# Designing an antibody against a Pseudomonas toxin-domain protein

The target is a Pseudomonas protein containing a polymorphic toxin type 47 domain; the sequence used may cover only one domain. The site combines a helical surface with neighboring strands and loops.

Target sequence: MKLAGGINAYQYVPNPTGWVDPLGLACTSGSCPPPHTGNTWEFNSDVDLDWRKQDRNSYEQMHTGLDEAFRRTGISRDEYSVSKWGKDQYGKSFPTEWRVQSGPNRGAEVNIDDPILVPSKEGPKSPHIGYQTPGKRAGGGAKRGHILLKLVPVSRSRIGIH

Starting antibody Fv, heavy and light variable domains: VH: QVQLVQSGAEVKKPGSSVKVSCKASGGSFSKYAISWVRQAPGQGLEWMGGIDPFLGVTNYAQKFQGRVTITADESTSTAYMELSSLRSEDTAVYYCARGKFPGPFGSAIEIWGQGTMVTVSS VL: DIQMTQSPSTLSASVGDRVTITCRASQSIQSFLAWYQQKPGKAPKLLIYKASTLQSGVPSRFSGSGSGTEFTLTISSLQPDDFATYYCQQYNNPPTTFGGGTKVEIK

Computed backbone of the complex, before any changes:
């Protein structure tokens, strides 16, 4: 199955014998366009932890992951305030994002995300706690890291949301 | 060695409130949730709610929602449980408790206070 | 809320007996179950957590087993110090909930 023509509403496809990638067909020399970019995140042990194999209650692991994330920012906990709330699967409210809203550490953040529920464009594809320090990088921080969890019971990407 | 020391016994009239204190010593106060568990005479254990002082999160059992308020003061390492609109059925020993593991909604409980008897009678 | 059903409610036994107490959850709690011993006038004491892990300082005659919805506490050879009331607790899902208790009495 292929899309073609000047009125072409190109559609991606699964058929291995009947589909064509126009850029792939045209690329025969060093003038090929660069590959498309997408989620480029890779685990980096300097800033990330992988706790997905730990056999702990999910609320316990989330709490200890939050404690470690706050520690890694190096910023006093009393500078943070809750900036987002979420609900777990039983309707219980829980904070899902903390930010430093003012002062020299403004923009530091700790958060709880579940990309299985709401996929993100960049970052891990598994549930995690994220942290960032203030900095001068596009995208919001000089240093970013993640603590990967098997499951988070609440996330800023989780509804309430339908 | 972590200890939880509770305020003394109280006798209350129906319709009043009681506030029980729970002072932690010998360990980190802020890393662990403090839960409140009550036990009526001859009855089982009943979780009322808890607070995680580190995250500032509270949670209450549905049965007590609207009547119970749990707070913590990190500067004095003290948690408080206040129960309002008291009834005779609220006559019980009230325990504060610290979980073995961090978490805002309870865990296996390692450390128990000595208990506070609250008697509600006219 | 997850209901915890504990049985029996009362159990008569002699020193040296093998004692088994069961606890059933209304839905899976994985292995996040604890067992407590309570003597009159005293706060409960943790015996076992994570269904089968013995708390430090608890005698090895105590053991726990099970996962999902069915759990047991076993005392392999009952001692005089073991006459007490025993409670299970699930801590998988908030709110945490306790079983109704099992009183182990001298026969």

Numbering runs sequentially along each chain, and antibody residues are marked heavy or light. Every structure and binding outcome here comes from computation rather than experiment. Each design modifies the best so far, called the working design.

## 1. Heavy D52N + heavy F54T + light N93V

Heavy Asp52 hydrogen-bonds to target His63, heavy Phe54 lies against target His63, Asp67, Phe70 and Arg77, and light Asn93 hydrogen-bonds to target Tyr90. With these swaps applied, predicted binding is greatly reduced. No reliable pose emerges, and no single swap can be blamed.

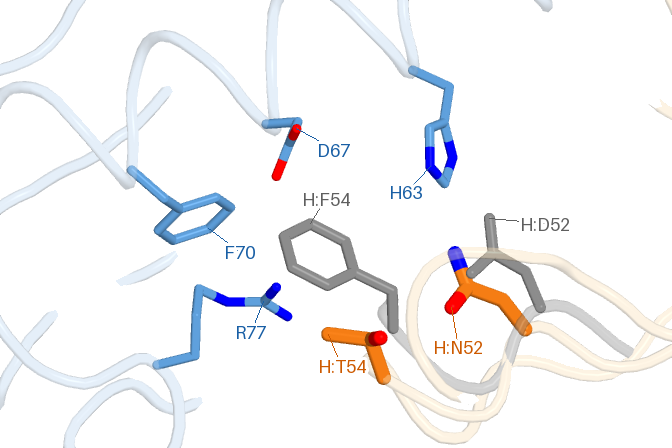
Heavy D52N + F54T overlaid on the earlier pose, with old side chains gray, new ones orange, and target His63, Asp67, Phe70 and Arg77 blue. Throughout, dashed lines are the polar contacts of just the one model drawn; the text goes by what most predictions agree on, which may be fewer bonds.

## 2. Heavy S28T + heavy P104G + light Q30R

Heavy Pro104 rests on target His63 and Phe94; heavy Ser28 and light Gln30 lack steady contacts. With these swaps in place, the binder is predicted to underperform the working design. Its pose is uncertain. Glycine may loosen CDR-H3, though its effect is not isolated.

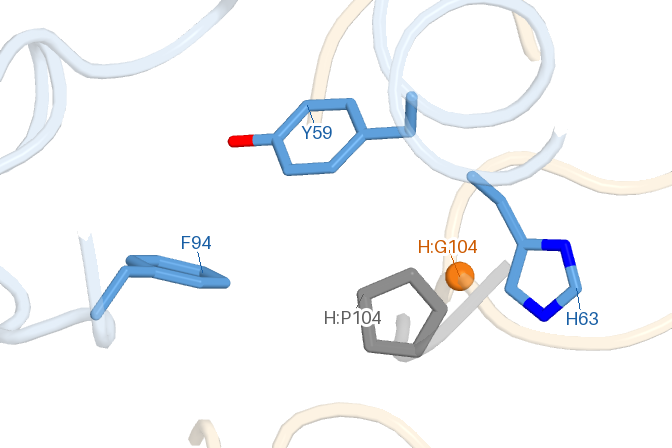
Heavy P104G beside target Tyr59, His63 and Phe94.

## 3. Heavy F54E + N59Q + P102H

Heavy Phe54 covers the patch around target Asp67, heavy Asn59 grazes target Lys92, and heavy Pro102 meets target His63 and Thr64. As long as these swaps are included, the binder is expected to fall far behind. No dependable pose results; repulsion between the glutamate and target Asp67 is one possible cause.

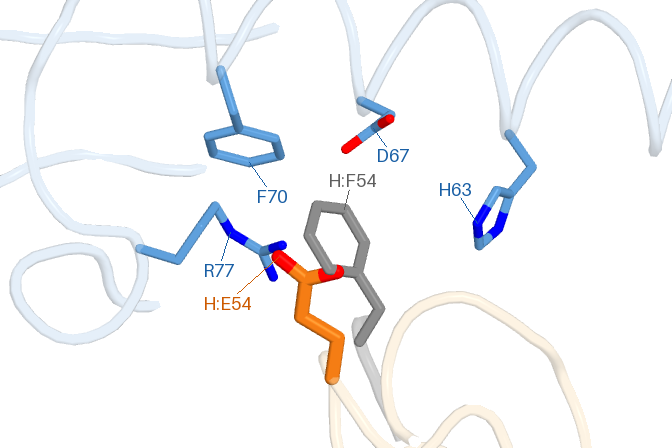
Heavy F54E overlaid on the earlier pose, with target His63, Asp67, Phe70 and Arg77.

## 4. Heavy G106V

Heavy Gly106, in CDR-H3, has no steady target contact. With G106V applied, predicted binding is enhanced, and this becomes the working design. The valine packs against target Tyr59, its backbone hydrogen-bonds to target Asn57, and heavy Phe101 reaches target Arg56. A small branched side chain probably fills space and steadies the loop.

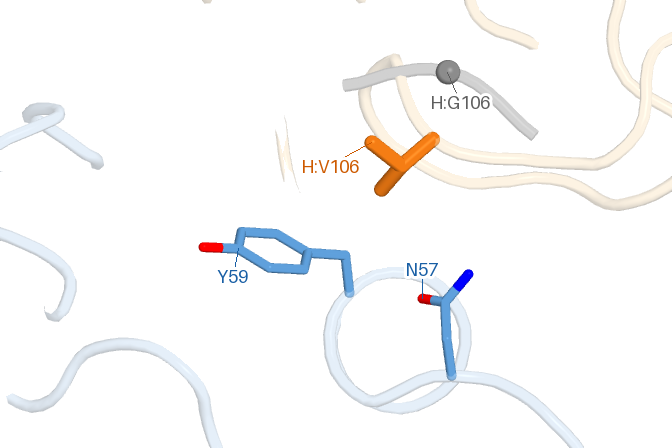
Heavy G106V beside target Asn57 and Tyr59.

## 5. Heavy F105L

Heavy Phe105 initially touches target Tyr59 and Phe94 but has no steady contact in the working design. With F105L in place, predicted binding matches that design, which stays. Leucine also lacks a steady partner, while heavy Pro104 gains contact with target Glu60. The ring appears dispensable.

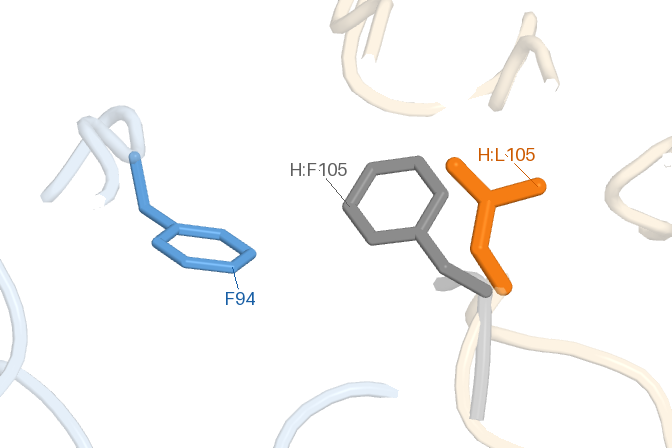
Heavy F105L near target Phe94.

## 6. Light Y91L

Light Tyr91, in CDR-L3, hydrogen-bonds through its backbone to target Asn57. As long as Y91L is included, the binder is expected to trail the working design badly. That bond survives, but heavy Val106 loses its bond to target Asn57, and heavy Phe101 leaves target Arg56. The tyrosine may support the neighboring CDR-H3.

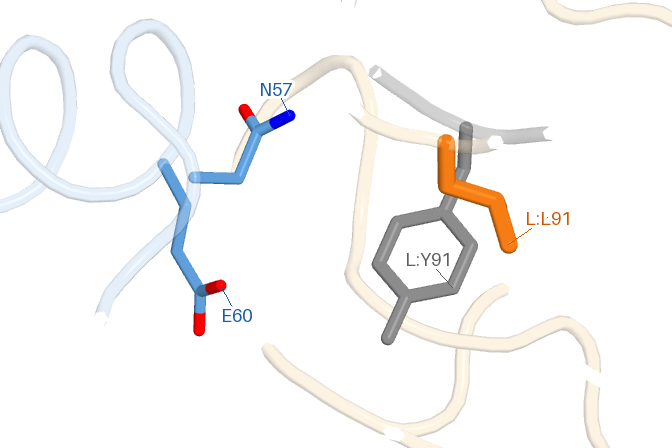
Light Y91L beside target Asn57 and Glu60.

## 7. Heavy P102G + light F32P + light P94R

Heavy Pro102 now only brushes the target, light Phe32 lies against target Arg56 and Asn57, and light Pro94 meets target Tyr59. With these swaps applied, predicted binding drops sharply. No trustworthy pose remains. Adding or removing proline in three loops could disturb any of them.

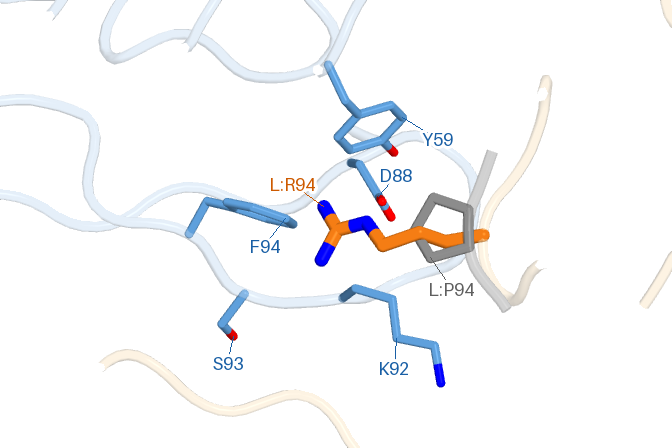
Light P94R overlaid on the earlier pose, with target Tyr59, Asp88, Lys92, Ser93 and Phe94.

## 8. Light F32S

Light Phe32, in CDR-L1, covers target Arg56 and Asn57. With F32S in place, the binder is predicted to underperform by a wide margin. Its placement becomes uncertain, suggesting that small, polar serine cannot replace the ring's broad packing surface.

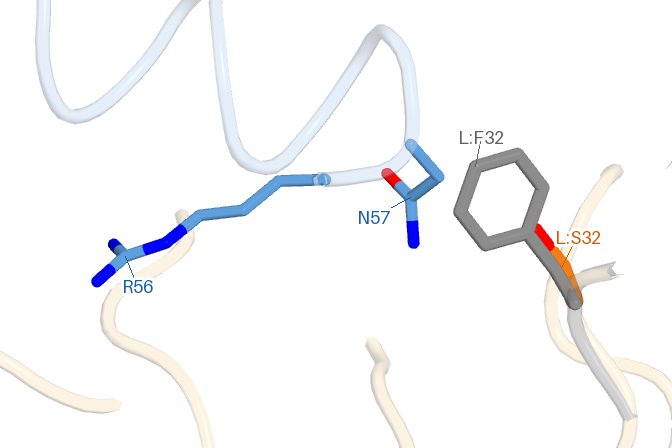
Light F32S overlaid on the earlier pose, with target Arg56 and Asn57.

## 9. Heavy K31E + heavy P102S + light P94I

Heavy Lys31 now forms a salt bridge with target Asp67, heavy Pro102 skims the surface, and light Pro94 contacts target Tyr59. As long as these swaps are included, much weaker binding is expected. No reliable pose emerges. The reversed charge may repel target Asp67, but either lost proline could also matter.

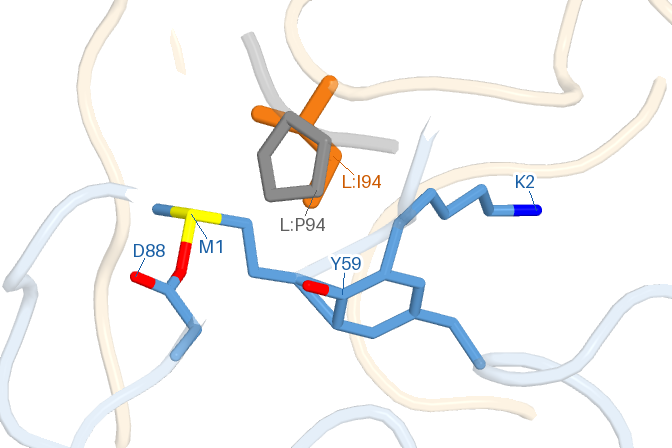
Light P94I with target Met1, Lys2, Tyr59 and Asp88.

## 10. Heavy F54Q

Heavy Phe54, in CDR-H2, contacts target His63, Asp67, Phe70 and Arg77. With F54Q applied, predicted binding is maintained, and the working design stays. Glutamine hydrogen-bonds to target His63 and heavy Pro104 reaches target Glu60, while heavy Lys31 loses its salt bridge. The gains may offset the losses.

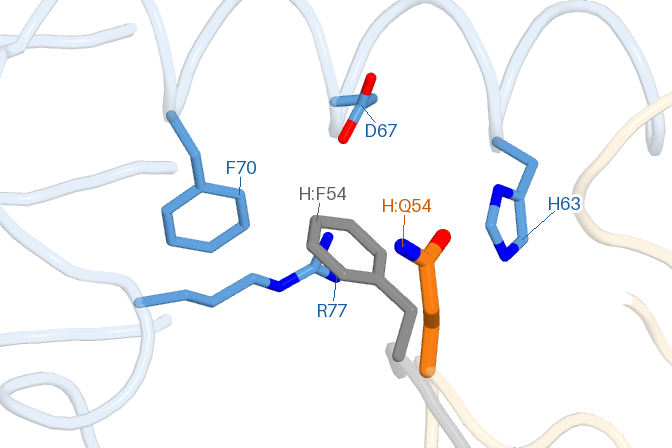
Heavy F54Q beside target His63, Asp67, Phe70 and Arg77.

## 11. Heavy V106W

Heavy Val106 engages target Asn57 and Tyr59. With V106W in place, the binder is predicted to fall far short of the working design. No convincing pose forms. Tryptophan is probably too bulky for a space that suits valine.

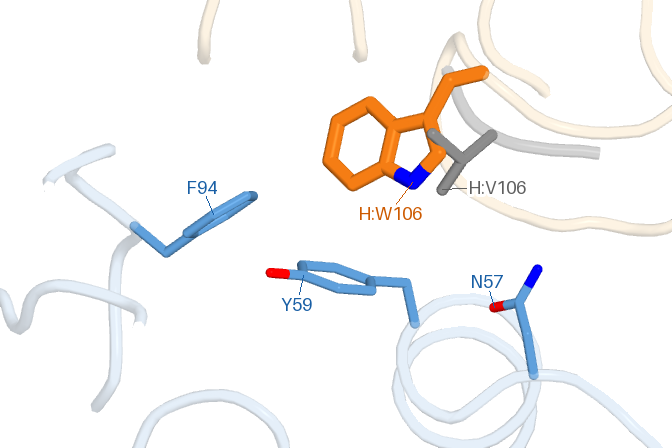
Heavy V106W with target Asn57, Tyr59 and Phe94.

## 12. Light K50R

Light Lys50, in CDR-L2, forms a salt bridge with target Asp55. As long as K50R is included, the binder is expected to track the working design closely, and lysine stays. Arginine touches target Asp55 without the bridge, suggesting that this ion pair contributes little.

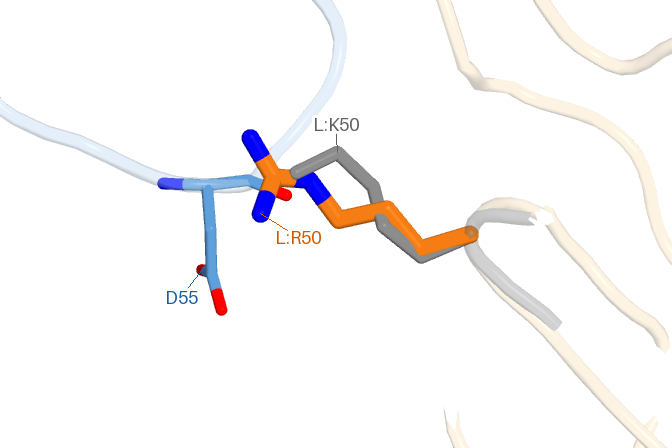
Light K50R beside target Asp55.

## 13. Heavy L55W

Heavy Leu55 nestles against target His63, Leu66 and Trp98. With L55W applied, predicted binding is reduced. Tryptophan contacts target Met62, Leu66, Phe94, Pro95 and Trp98 and hydrogen-bonds to target His63, but light Asn93 loses its bond to target Tyr90. The larger ring may shift the antibody, though the contacts alone do not explain the decline.

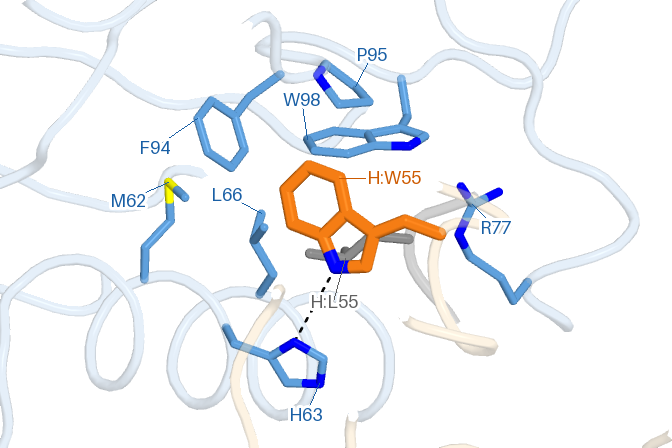
Heavy L55W among target Met62, His63, Leu66, Phe94, Pro95 and Trp98.

## 14. Heavy P104L

Heavy Pro104 rests on target Tyr59, His63 and Phe94. With P104L in place, predicted binding matches the working design, and proline stays. Leucine keeps the latter two contacts, which may suffice, although the light Lys50 salt bridge and light Asn93 hydrogen bond disappear.

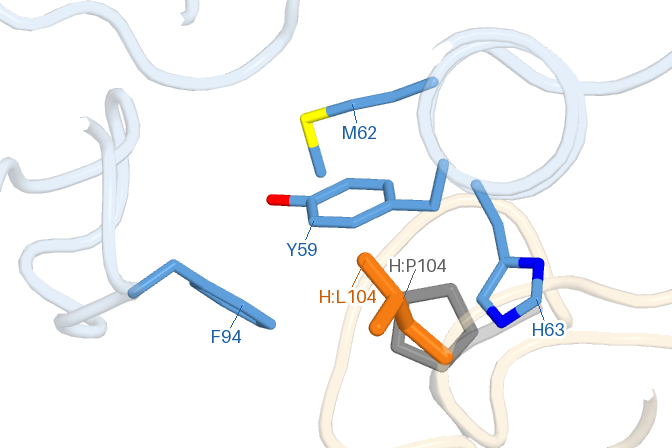
Heavy P104L beside target Tyr59, Met62, His63 and Phe94.

## 15. Heavy V57I + heavy N59R + light N93M

Heavy Val57 touches target Pro95, heavy Asn59 grazes target Lys92, and light Asn93 hydrogen-bonds to target Tyr90. As long as these swaps are included, the binder is expected to outbind the working design, so all three carry forward.

Heavy Ile57 contacts target Phe94 and Pro95. Heavy Arg59 forms a salt bridge with target Asp88, lies along target Lys92 and hydrogen-bonds to the backbone of target Ser93. Light Met93 makes only glancing contact, while the light Pro94 backbone now bonds to target Tyr90. Closer engagement of the strands plausibly helps, but the swaps share the credit.

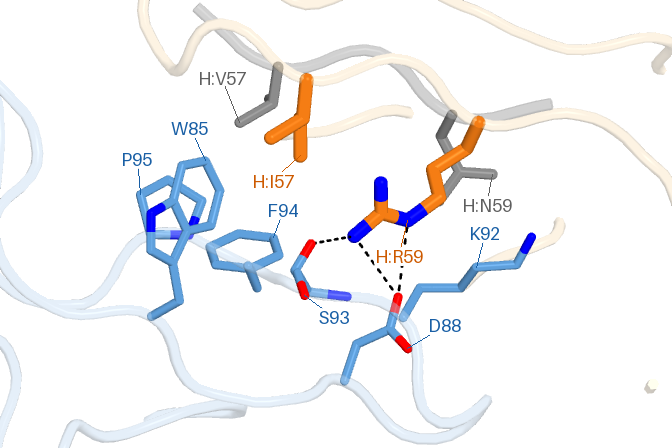
Heavy V57I + N59R beside target Asp88, Lys92, Ser93, Phe94 and Pro95.

## 16. Light T96L

Light Thr96, in CDR-L3, has no steady target contact. With T96L applied, predicted binding is enhanced, and the swap is kept. Leucine also lacks steady contact, but heavy Ser107 meets target Glu60 as heavy Phe101 leaves target Arg56. The effect is probably indirect, perhaps through packing between the antibody chains.

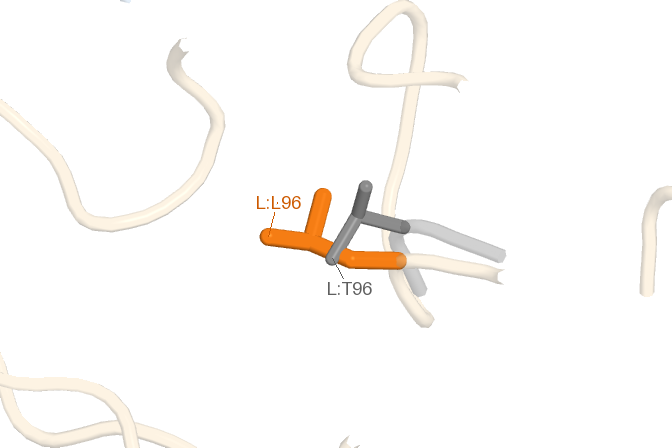
Light T96L, with no target residue close enough to draw.

## 17. Heavy R59Y

Heavy Arg59 engages target Asp88, Lys92 and Ser93. With R59Y in place, the binder is predicted to underperform the working design severely. Tyrosine lies against target Lys92 and Phe94 without the salt bridge or hydrogen bond. Light Met93 gains packing against target Tyr90, but heavy Lys31 and light Pro94 lose their polar links. Arginine's charge and reach likely matter here.

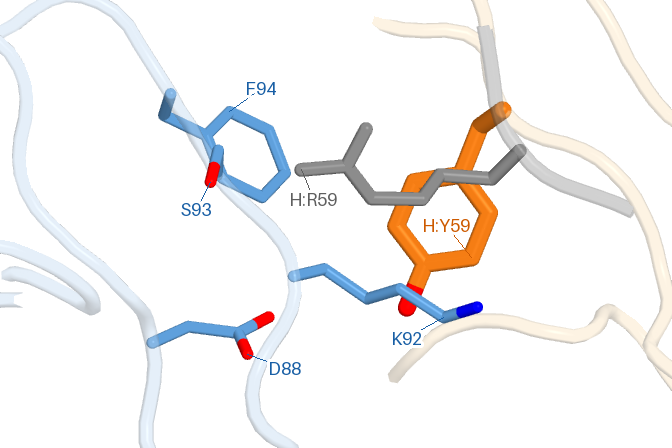
Heavy R59Y beside target Asp88, Lys92, Ser93 and Phe94.

## What the target asks of a binder

Design 16 is the best overall, with a confidently modelled interface and far better predicted binding than the start. It carries heavy G106V + V57I + N59R and light N93M + T96L.

Final sequence: VH: QVQLVQSGAEVKKPGSSVKVSCKASGGSFSKYAISWVRQAPGQGLEWMGGIDPFLGITRYAQKFQGRVTITADESTSTAYMELSSLRSEDTAVYYCARGKFPGPFVSAIEIWGQGTMVTVSS VL: DIQMTQSPSTLSASVGDRVTITCRASQSIQSFLAWYQQKPGKAPKLLIYKASTLQSGVPSRFSGSGSGTEFTLTISSLQPDDFATYYCQQYNMPPLTFGGGTKVEIK

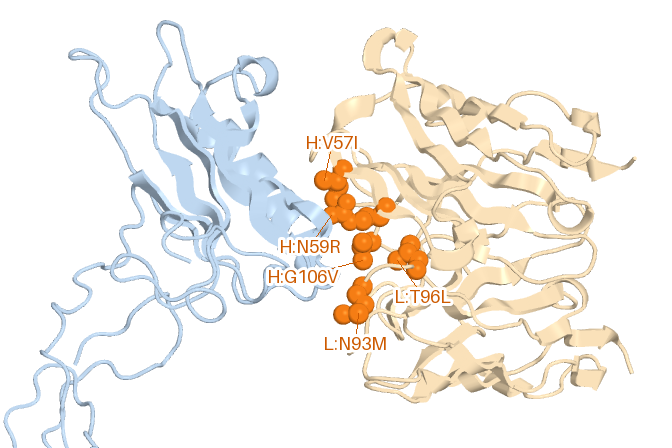
The final complex, with target pale blue, binder pale orange and changed side chains as orange spheres.

The predictions favor arginine at heavy 59, facing target Asp88; compact valine at heavy 106, against target Tyr59; and an aromatic ring at light 32, over target Arg56 and Asn57. They also favor light Tyr91 and Leu96, apparently as loop supports, and retain medium aliphatic residues at heavy 55 and 57 against the hydrophobic patch around target Phe94.

Heavy Gln54, Leu104 and Leu105 and light Arg50 are each tolerated in the models. The predictions argue against tryptophan at heavy 55 or 106, tyrosine at heavy 59, serine at light 32 and leucine at light 91.